Interviewer: What surface of the target does the binder cover?

Designer: A mostly helical face of a sigma-70 family RNA polymerase sigma factor from Pontibacillus, where hydrophobic side chains lie among acidic residues and lysines. The binder is an antibody Fv. Every structure and outcome here is computed, with no experimental confirmation.

Interviewer: The target sequence is: MELSSQQLNKIIQDERAKETFIEQLIKEYHQSITRLAFTYVKDQPLAEEVTQDVFLTCFHKIESFRNDSSIKTWLYRITINKSKDQLRKQKFIDLLPFQPDETIKK

The starting binder, numbered sequentially along each chain, is: VH: QVQLQQSGAELMKPGASVKISCKATGYSGTTSVFEWVKQRPGHGLEWIGEIVPKFGLTHYNEKFKGKATFTADKSSNTAYMQLSSLTSEDSAVYYCARSRRRSSRGILYWGQGTSVTVSS VL: DIKMTQSPSSMYASLGERVTITCKASQDDDNGLNWFQQKPGKSPKTLIYRTSELFDGVPSRFSGSGSGQDYSLTISSLEYEDMGIYYCLQLYNNSRTFGSGTKLEIK

Predicted structure:
Amino acid sequence: MELSSQQLNKIIQDERAKETFIEQLIKEYHQSITRLAFTYVKDQPLAEEVTQDVFLTCFHKIESFRNDSSIKTWLYRITINKSKDQLRKQKFIDLLPFQPDETIKK
Amino acid sequence: QVQLQQSGAELMKPGASVKISCKATGYSGTTSVFEWVKQRPGHGLEWIGEIVPKFGLTHYNEKFKGKATFTADKSSNTAYMQLSSLTSEDSAVYYCARSRRRSSRGILYWGQGTSVTVSS
Amino acid sequence: DIKMTQSPSSMYASLGERVTITCKASQDDDNGLNWFQQKPGKSPKTLIYRTSELFDGVPSRFSGSGSGQDYSLTISSLEYEDMGIYYCLQLYNNSRTFGSGTKLEIK
């Protein structure tokens, strides 16, 4: 699936166009994004969490997409970055010797 | 104008669950995101997370995973937050909030708040 | 890595004075910083979004600015109705973090 400059302008101006495009992205890329996340996190629930976060990021940032890469490349870059964030979060939790104080924020 | 109407105050016992509703009016035909915010007496504002009802996309603050669960009814433009296993730490006012489409990801509109009191 | 340092935690100021409240953000994520005002017993109200954009109906004596990780809310000439608690909000990596709040009281 491709995103032209004309389609981007529609998305910026028309919320229904944005919704339609995001729906198509989810239908086309959901499985591949989840599989890619799984190669990093090695855990299906975590891969699904990353997938949710990827599409949430896309929903929030599609209007500022610069068209300097394909939409596929952009989604995969987000997926890799979010997967690495999840791994860092998991390593931090694994390094704690005891349950952390619930009042301490990360 | 966007208006957010939340459900009324709740007096709850420890260990119970409560479900707070937030209905948006005056906003139609656009993508909507509902934000949830906690405020304990004497404490500041604390972001719980968000839901995009159209797609069921959610993101939770790590502190609230397992505590808060978001759902929505797209047909009635209503978002819900359920709080489980209530303790005194959950006594607070809970706000729903929304952004405007062109203001991107900020919080622009606030509900009136729902007071939850967890008695001992 | 999300940290928000809001200062001062409380302050007193006289009517007509210029008031400045600051937030130090850990990182900027293209959405800028938001500012809210909350009066006792009321919901927060949005003042500023995207660092410097004035929300609809907010008096022009309110302004926001920021560079790098340092952000400020300014009230050019304090009015009695400006008493309340002020919060900043940063969006980072789909997470949102509020500042701790600044209680503004008038002498």

Each trial alters the best design so far, the reference, which changes only when a variant beats it. Will VH p.Leu57Ile + p.Thr58Ile, in CDR-H2, let the binder engage the target more strongly?

Designer: No, far less strongly, the prediction says. VH Leu57 rests against target Gln52, Phe55 and Leu56, while VH Thr58 makes a backbone hydrogen bond with that glutamine. The variant has no reliable pose. Isoleucine's branching near the backbone may fit poorly, but neither substitution can be blamed alone.

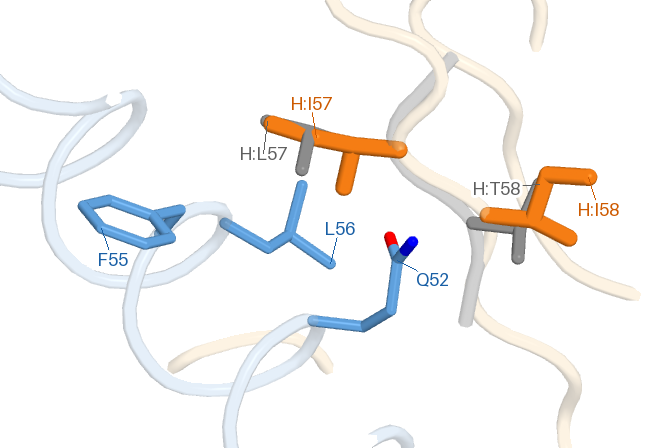
VH p.Leu57Ile + p.Thr58Ile, with old side chains gray, new ones orange, and target Gln52, Phe55 and Leu56 blue. Dashes in these pictures mark polar contacts in a single prediction; the discussion ignores those that don't recur across predictions.

Interviewer: Is VH p.Arg105Lys, in CDR-H3, better, worse or the same for binding?

Designer: About the same, as modelled. Both side chains are positive, and neither keeps a steady contact with the target.

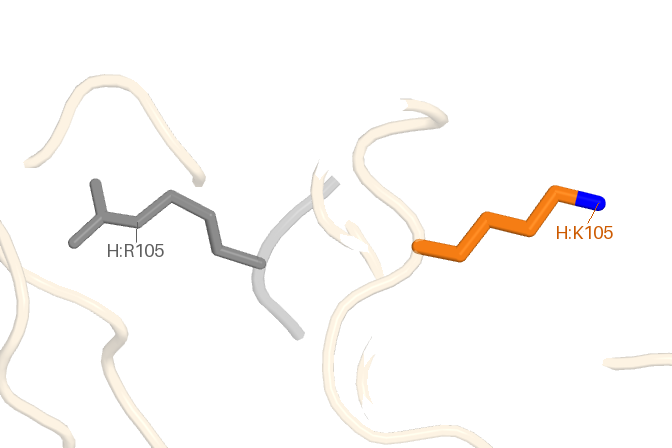
VH p.Arg105Lys, with the old binder laid onto the new pose and no target residue close enough to draw.

Interviewer: How does VH p.Thr31Glu + VL p.Arg96Leu affect the bound state?

Designer: It is predicted to be destabilised. In CDR-H1, Thr31 hydrogen bonds to target Glu15 and Glu19 and touches Phe59; in CDR-L3, Arg96 grazes target His60. Neither replacement holds a contact, and VH Thr30 and His59 lose interactions too. Repulsion between glutamates is plausible, though the pairing leaves the cause open.

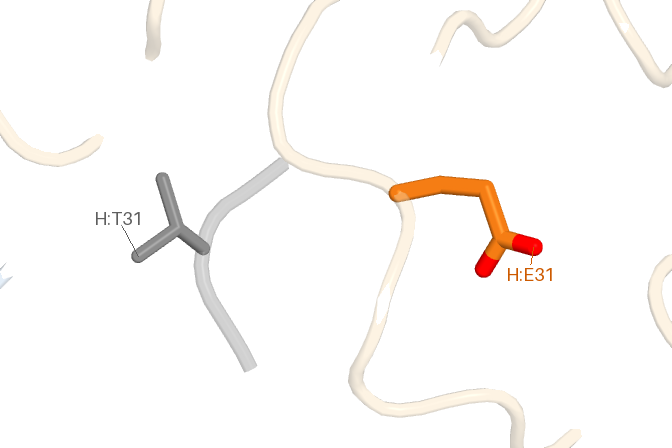
VH p.Thr31Glu, with the old binder laid onto the new pose and no target residue near enough to show.

Interviewer: Will VL p.Asn94Leu, in CDR-L3, strengthen engagement?

Designer: Yes, predicted binding is stronger, and this becomes the reference. Asparagine hydrogen bonds to target Asp53 and Thr57 and touches Leu56. Leucine gives up those bonds and lies against target Asp53 and Leu56. Nonpolar cover seems worth more here than hydrogen bonds that water can also supply.

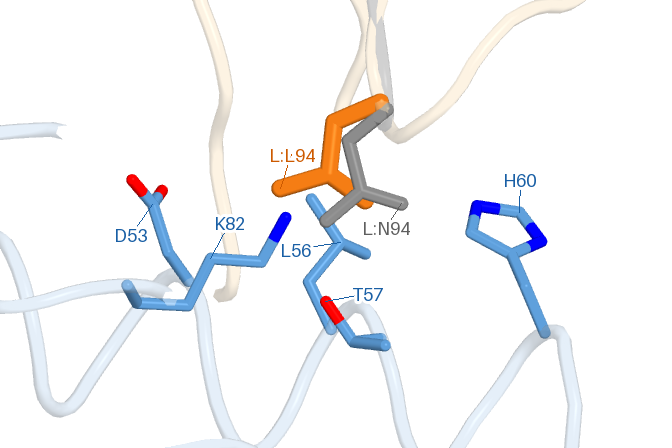
VL p.Asn94Leu beside target Asp53, Leu56, Thr57, His60 and Lys82.

Interviewer: How does VH p.Phe55Tyr, in CDR-H2, compare with that reference?

Designer: It is computed to be worse. The phenylalanine sits among target Glu19, Ile22, Glu23, Ile26 and Phe59. Tyrosine keeps most of that packing and hydrogen bonds to the backbone of target Glu19, a residue VH Lys54 now touches. The bond may not repay stripping water from a hydroxyl in this greasy pocket.

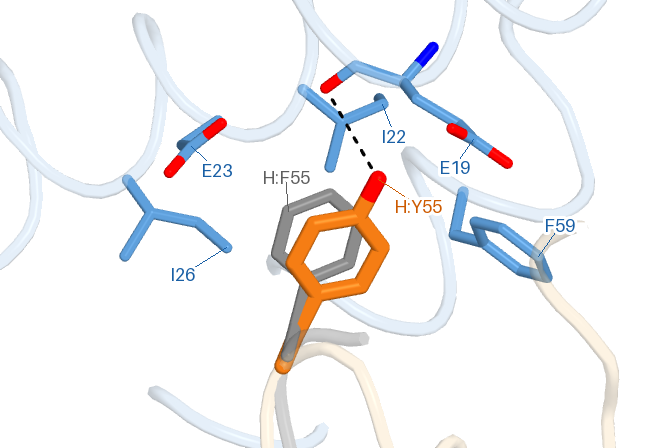
VH p.Phe55Tyr among target Glu19, Ile22, Glu23, Ile26 and Phe59.

Interviewer: What does VH p.Val52Met, in the same loop, do to the bound state?

Designer: It greatly destabilises the modelled complex. Valine touches target Phe59, and methionine reaches Leu56 as well. Meanwhile VH Thr31 loses its hold on target Glu19 and VH Ser32 gains contacts, suggesting that the longer side chain disturbs the seating of CDR-H1.

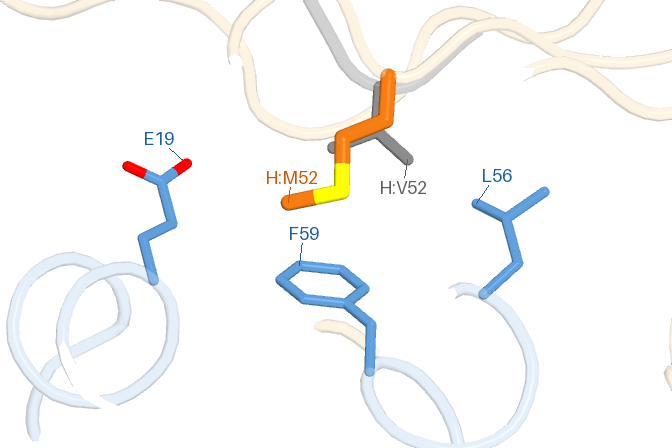
VH p.Val52Met with target Glu19, Leu56 and Phe59.

Interviewer: Will VH p.Thr31Ser make the binder hold more strongly?

Designer: Yes, according to the prediction, and it is carried forward. Threonine hydrogen bonds to target Glu19 and leans on Phe59, whereas serine only brushes target Glu15 and Phe59. The contacts don't explain the gain, though removing a methyl group might let the loop settle more easily.

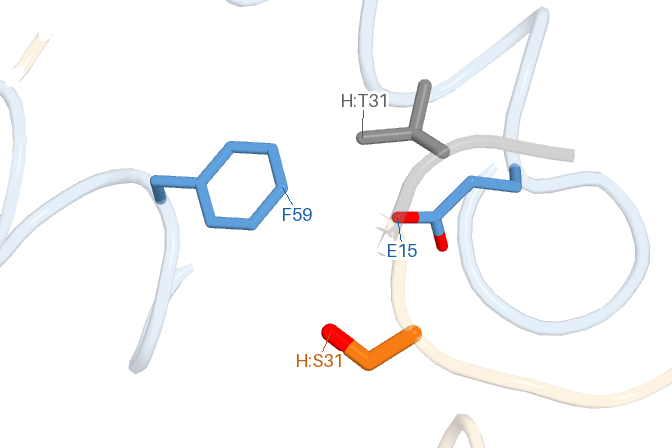
VH p.Thr31Ser near target Glu15 and Phe59, with the old binder laid onto the new pose.

Interviewer: Is VH p.Lys54Arg, in CDR-H2, better, worse or the same?

Designer: Worse, as predicted binding goes. Arginine keeps lysine's contact with target Glu19 and adds salt bridges to Glu19 and Glu23. Elsewhere, VL Asp29 loses its bridge to target Lys61. Salt bridges compete with hydration, so the new ones may bring little.

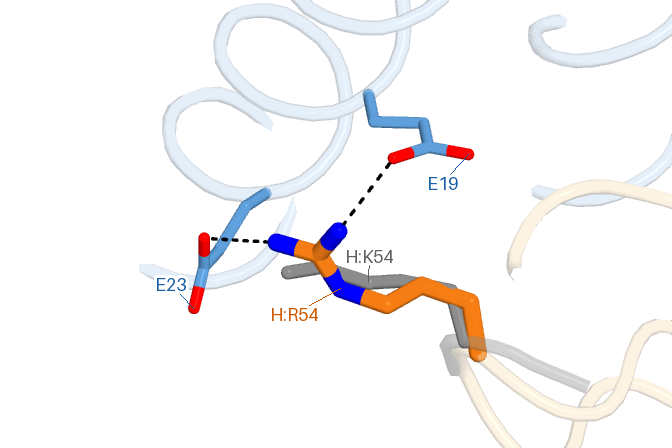
VH p.Lys54Arg with target Glu19 and Glu23.

Interviewer: How would you characterise VH p.Phe55Tyr now that VH Ser31 is present?

Designer: The computed bound state is greatly destabilised. Tyrosine again occupies phenylalanine's pocket and bonds to the backbone of target Glu19. CDR-H1 gains contacts, but VH Thr58 loses a hydrogen bond to target Gln52, and VH Arg102 leaves target Ile12. The hydroxyl appears unwelcome in both backgrounds.

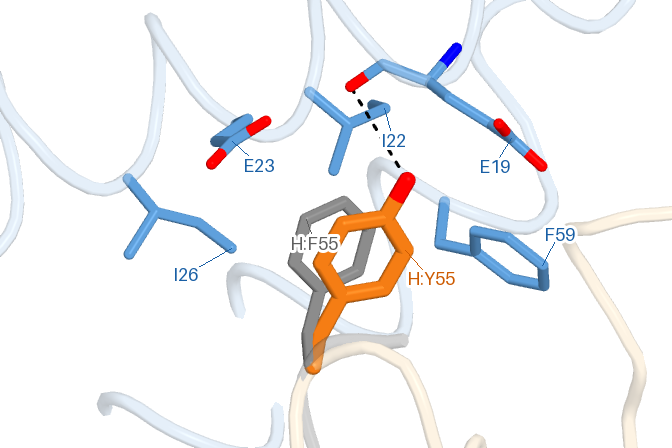
VH p.Phe55Tyr surrounded by target Glu19, Ile22, Glu23, Ile26 and Phe59.

Interviewer: Will VH p.Leu57Glu give stronger engagement?

Designer: No, much weaker engagement is expected. Leucine covers target Phe55 and Leu56, while the glutamate variant cannot be placed with confidence. A charge probably suits that hydrophobic patch badly, and the earlier isoleucine pair hints that shape may matter too.

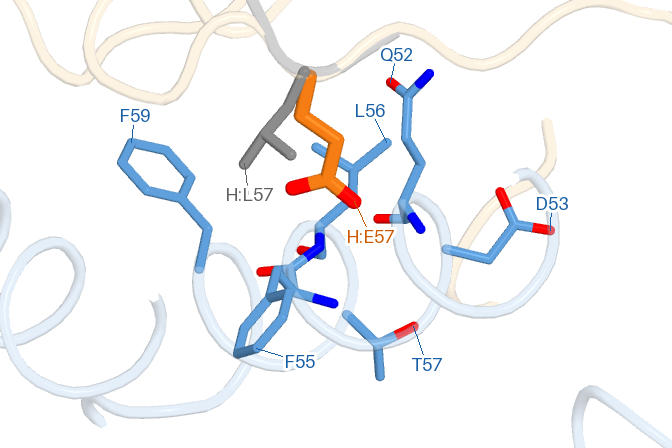
VH p.Leu57Glu laid onto the earlier design's pose, with target Gln52, Asp53, Phe55, Leu56, Thr57 and Phe59.

Interviewer: Where does VL p.Asp29Arg, in CDR-L1, stand against the reference?

Designer: It is predicted to bind worse. Aspartate forms a salt bridge with target Lys61, but arginine finds no lasting partner, and VH Thr58 loses a hydrogen bond to target Gln52. Turning an attraction into a possible repulsion is a likely cause.

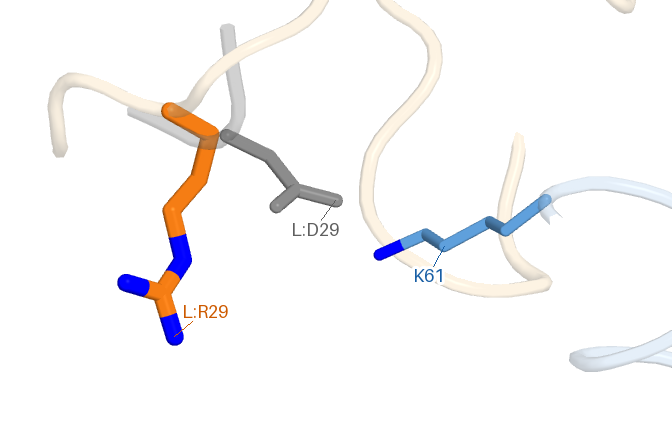
VL p.Asp29Arg with target Lys61.

Interviewer: What is the impact of VH p.Arg105Ser + VL p.Asn93Asp on the bound state?

Designer: It is stabilised in the prediction, and both substitutions join the reference. VH Arg105 touches target His60 by this stage, and serine drops that contact. In CDR-L3, Asn93 only skims target Lys82 and Asp85, whereas aspartate forms a salt bridge with that lysine despite the like charge nearby. VH Lys74 gains a bridge to target Glu19, VH Arg102 moves from target Ile12 to Glu63, and VL Asp29 loses its bridge. The new charge pairs may help, but the credit cannot be divided.

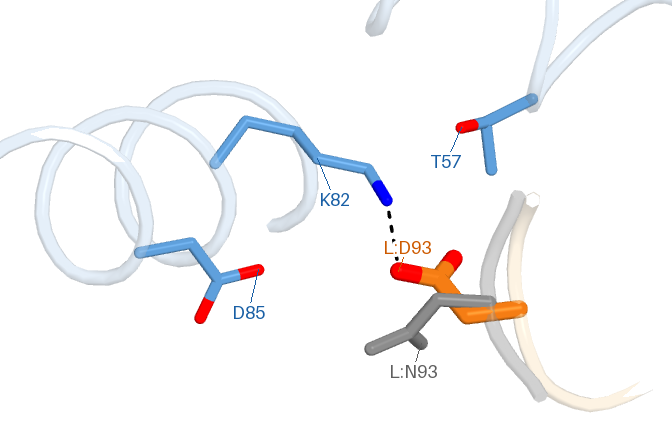
VL p.Asn93Asp with target Thr57, Lys82 and Asp85.

Interviewer: Will VH p.Ser31Thr + VL p.Asp93Gly tighten binding?

Designer: No, modelled binding weakens. Threonine presses on target Phe59 where serine hardly reaches, but neighbouring VH Ser32 loses its hold on target Glu15. Glycine removes the bridge to target Lys82. Either loss could contribute.

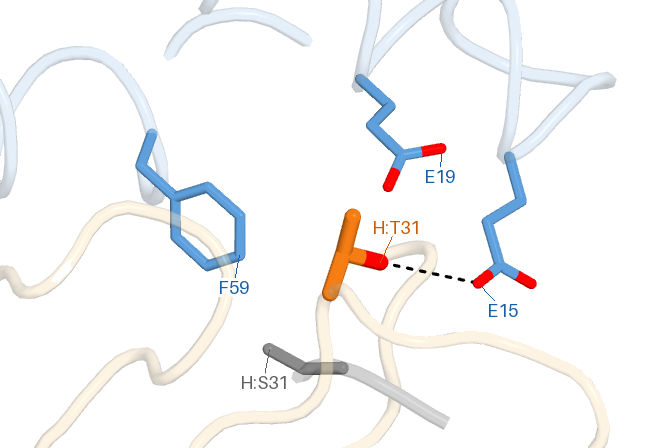
VH p.Ser31Thr near target Glu15, Glu19 and Phe59, with the old binder laid onto the new pose.

Interviewer: Is VH p.His59Tyr, in CDR-H2, better or worse?

Designer: About the same by computation, so histidine stays. It hydrogen bonds to target Asp53 and touches Leu56, while tyrosine lies against both. The larger ring may make up for the missing bond.

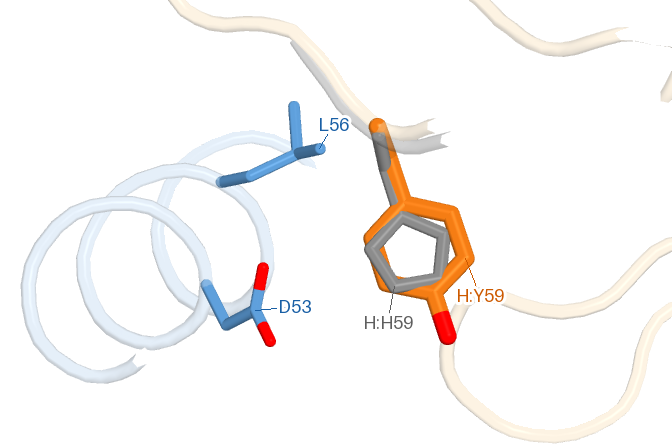
VH p.His59Tyr with target Asp53 and Leu56.

Interviewer: How does the bound state respond to VL p.Leu94Tyr?

Designer: It is expected to be less stable. Leucine contacts target Asp53, Leu56 and Thr57; tyrosine exchanges that threonine for target Lys82. VL Asp93 gains a bridge to target Lys61, but VH Arg101 lets go of target Gln13. The bulky ring may shift the binder, making leucine the better size for covering this spot.

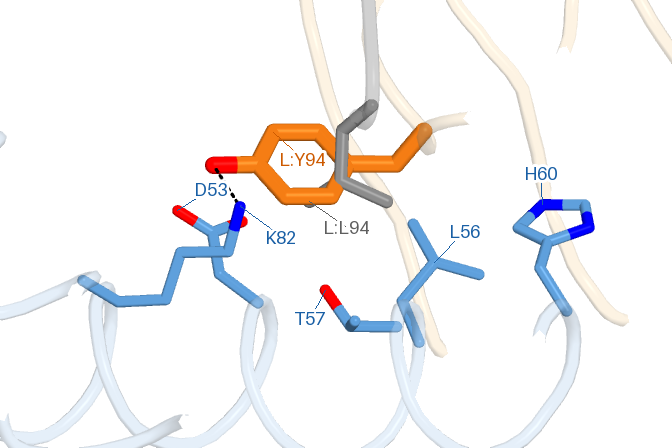
VL p.Leu94Tyr beside target Asp53, Leu56, Thr57, His60 and Lys82.

Interviewer: On the present reference, will VH p.Lys54Arg engage the target more strongly?

Designer: No, about as strongly in the prediction, and lysine stays. It now both touches target Glu19 and bridges to Glu23. Arginine adds a bridge to target Glu19, perhaps redundant because VH Lys74 already supplies one.

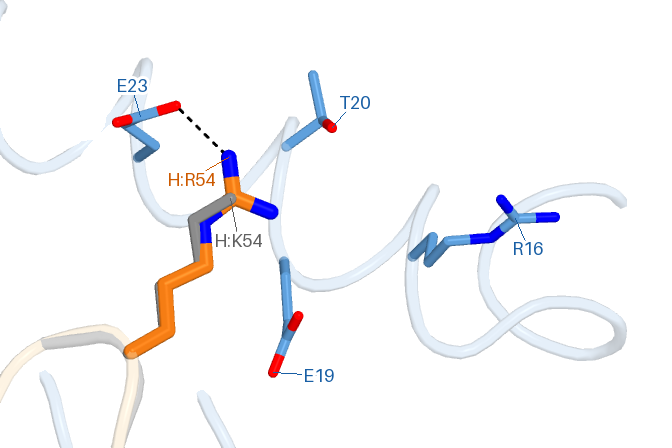
VH p.Lys54Arg with target Arg16, Glu19, Thr20 and Glu23.

Interviewer: Is VH p.Ser104Leu, in CDR-H3, better, worse or the same?

Designer: Predicted binding is much the same, so serine remains. Either residue only grazes target His60. VH Arg101 and Arg102 gain contacts with target Ile11, Ile12 and Glu15, while VH Ser103 and VL Arg96 lose hydrogen bonds to target His60. These changes may cancel.

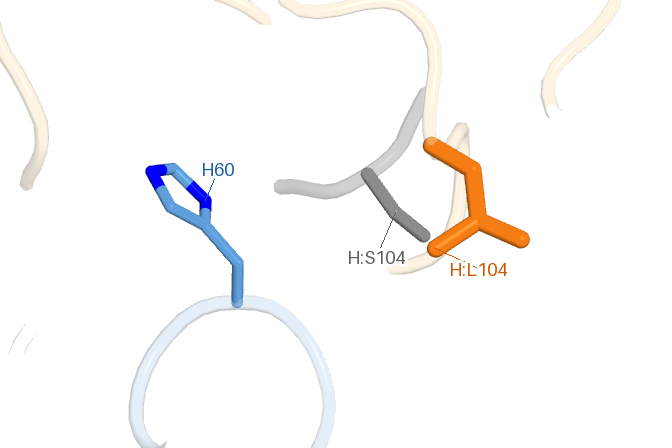
VH p.Ser104Leu near target His60.

Interviewer: How would you characterise the effect of VH p.Ser31Asn + p.Arg101Lys?

Designer: The modelled bound state is destabilised. Unlike the lightly touching serine, asparagine rests on target Glu19 and Phe59. In CDR-H3, Arg101 lies along target Gln13, Asp14 and Glu15 and bonds to the glutamine's backbone; lysine keeps only the glutamate contact. VH Ser32 also loses hydrogen bonds to target Glu15 and Glu19. Crowding in CDR-H1, lysine's shorter reach, or both could be responsible.

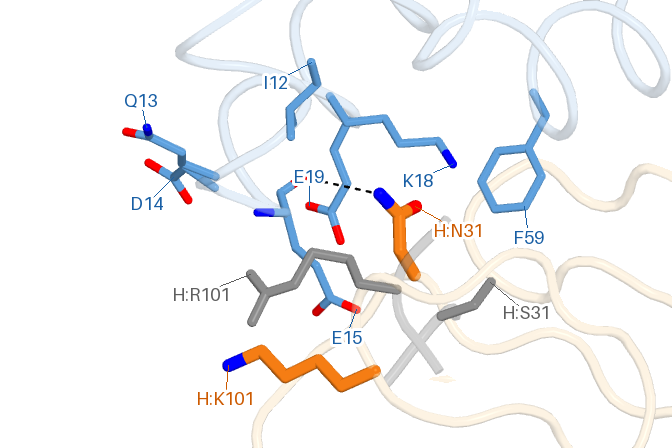
VH p.Ser31Asn + p.Arg101Lys with target Ile12, Gln13, Asp14, Glu15, Lys18, Glu19 and Phe59.

Interviewer: Which design comes out best overall?

Designer: The one carrying VH p.Thr31Ser + p.Arg105Ser and VL p.Asn93Asp + p.Asn94Leu. It is predicted to bind far better than the start, with a confidently modelled interface. Its sequence is: VH: QVQLQQSGAELMKPGASVKISCKATGYSGTSSVFEWVKQRPGHGLEWIGEIVPKFGLTHYNEKFKGKATFTADKSSNTAYMQLSSLTSEDSAVYYCARSRRRSSSGILYWGQGTSVTVSS VL: DIKMTQSPSSMYASLGERVTITCKASQDDDNGLNWFQQKPGKSPKTLIYRTSELFDGVPSRFSGSGSGQDYSLTISSLEYEDMGIYYCLQLYDLSRTFGSGTKLEIK

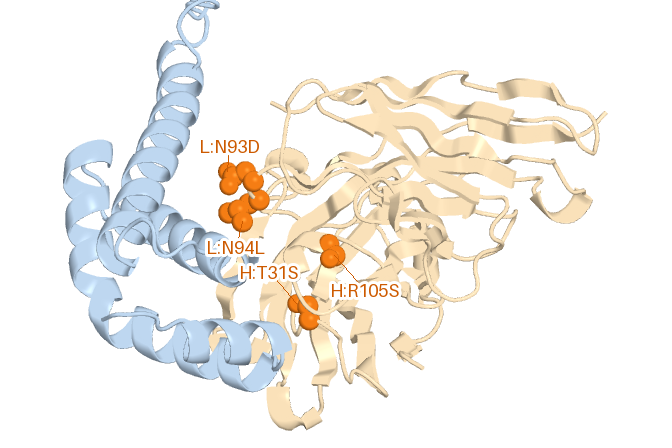
The whole final complex, with the target pale blue, the binder pale orange, and side chains that differ from the start as orange spheres.

Interviewer: What does this target want from a binder?

Designer: The predictions favor a closely fitted nonpolar centre. VH Val52, Phe55 and Leu57, together with VL Leu94, cover target Ile22, Ile26, Phe55, Leu56 and Phe59. They also favor a small serine at VH position 31, which may free VH Ser32 to hydrogen bond with target Glu15 and Glu19.

Around that centre, the favored design matches charges: VH Lys54 and Lys74 meet target Glu23 and Glu19, and VL Asp93 meets target Lys82. VH Arg101 reaches the backbone of target Gln13. Support for VL Asp93 and VH Arg101 comes only from paired substitutions.

The predictions argue against a hydroxyl on VH Phe55, glutamate at VH position 57, extra bulk at VH position 52 or beyond leucine at VL position 94, and a positive charge at VL position 29. An added hydrogen bond or salt bridge does not by itself improve predicted binding, so preserve the hydrophobic fit first.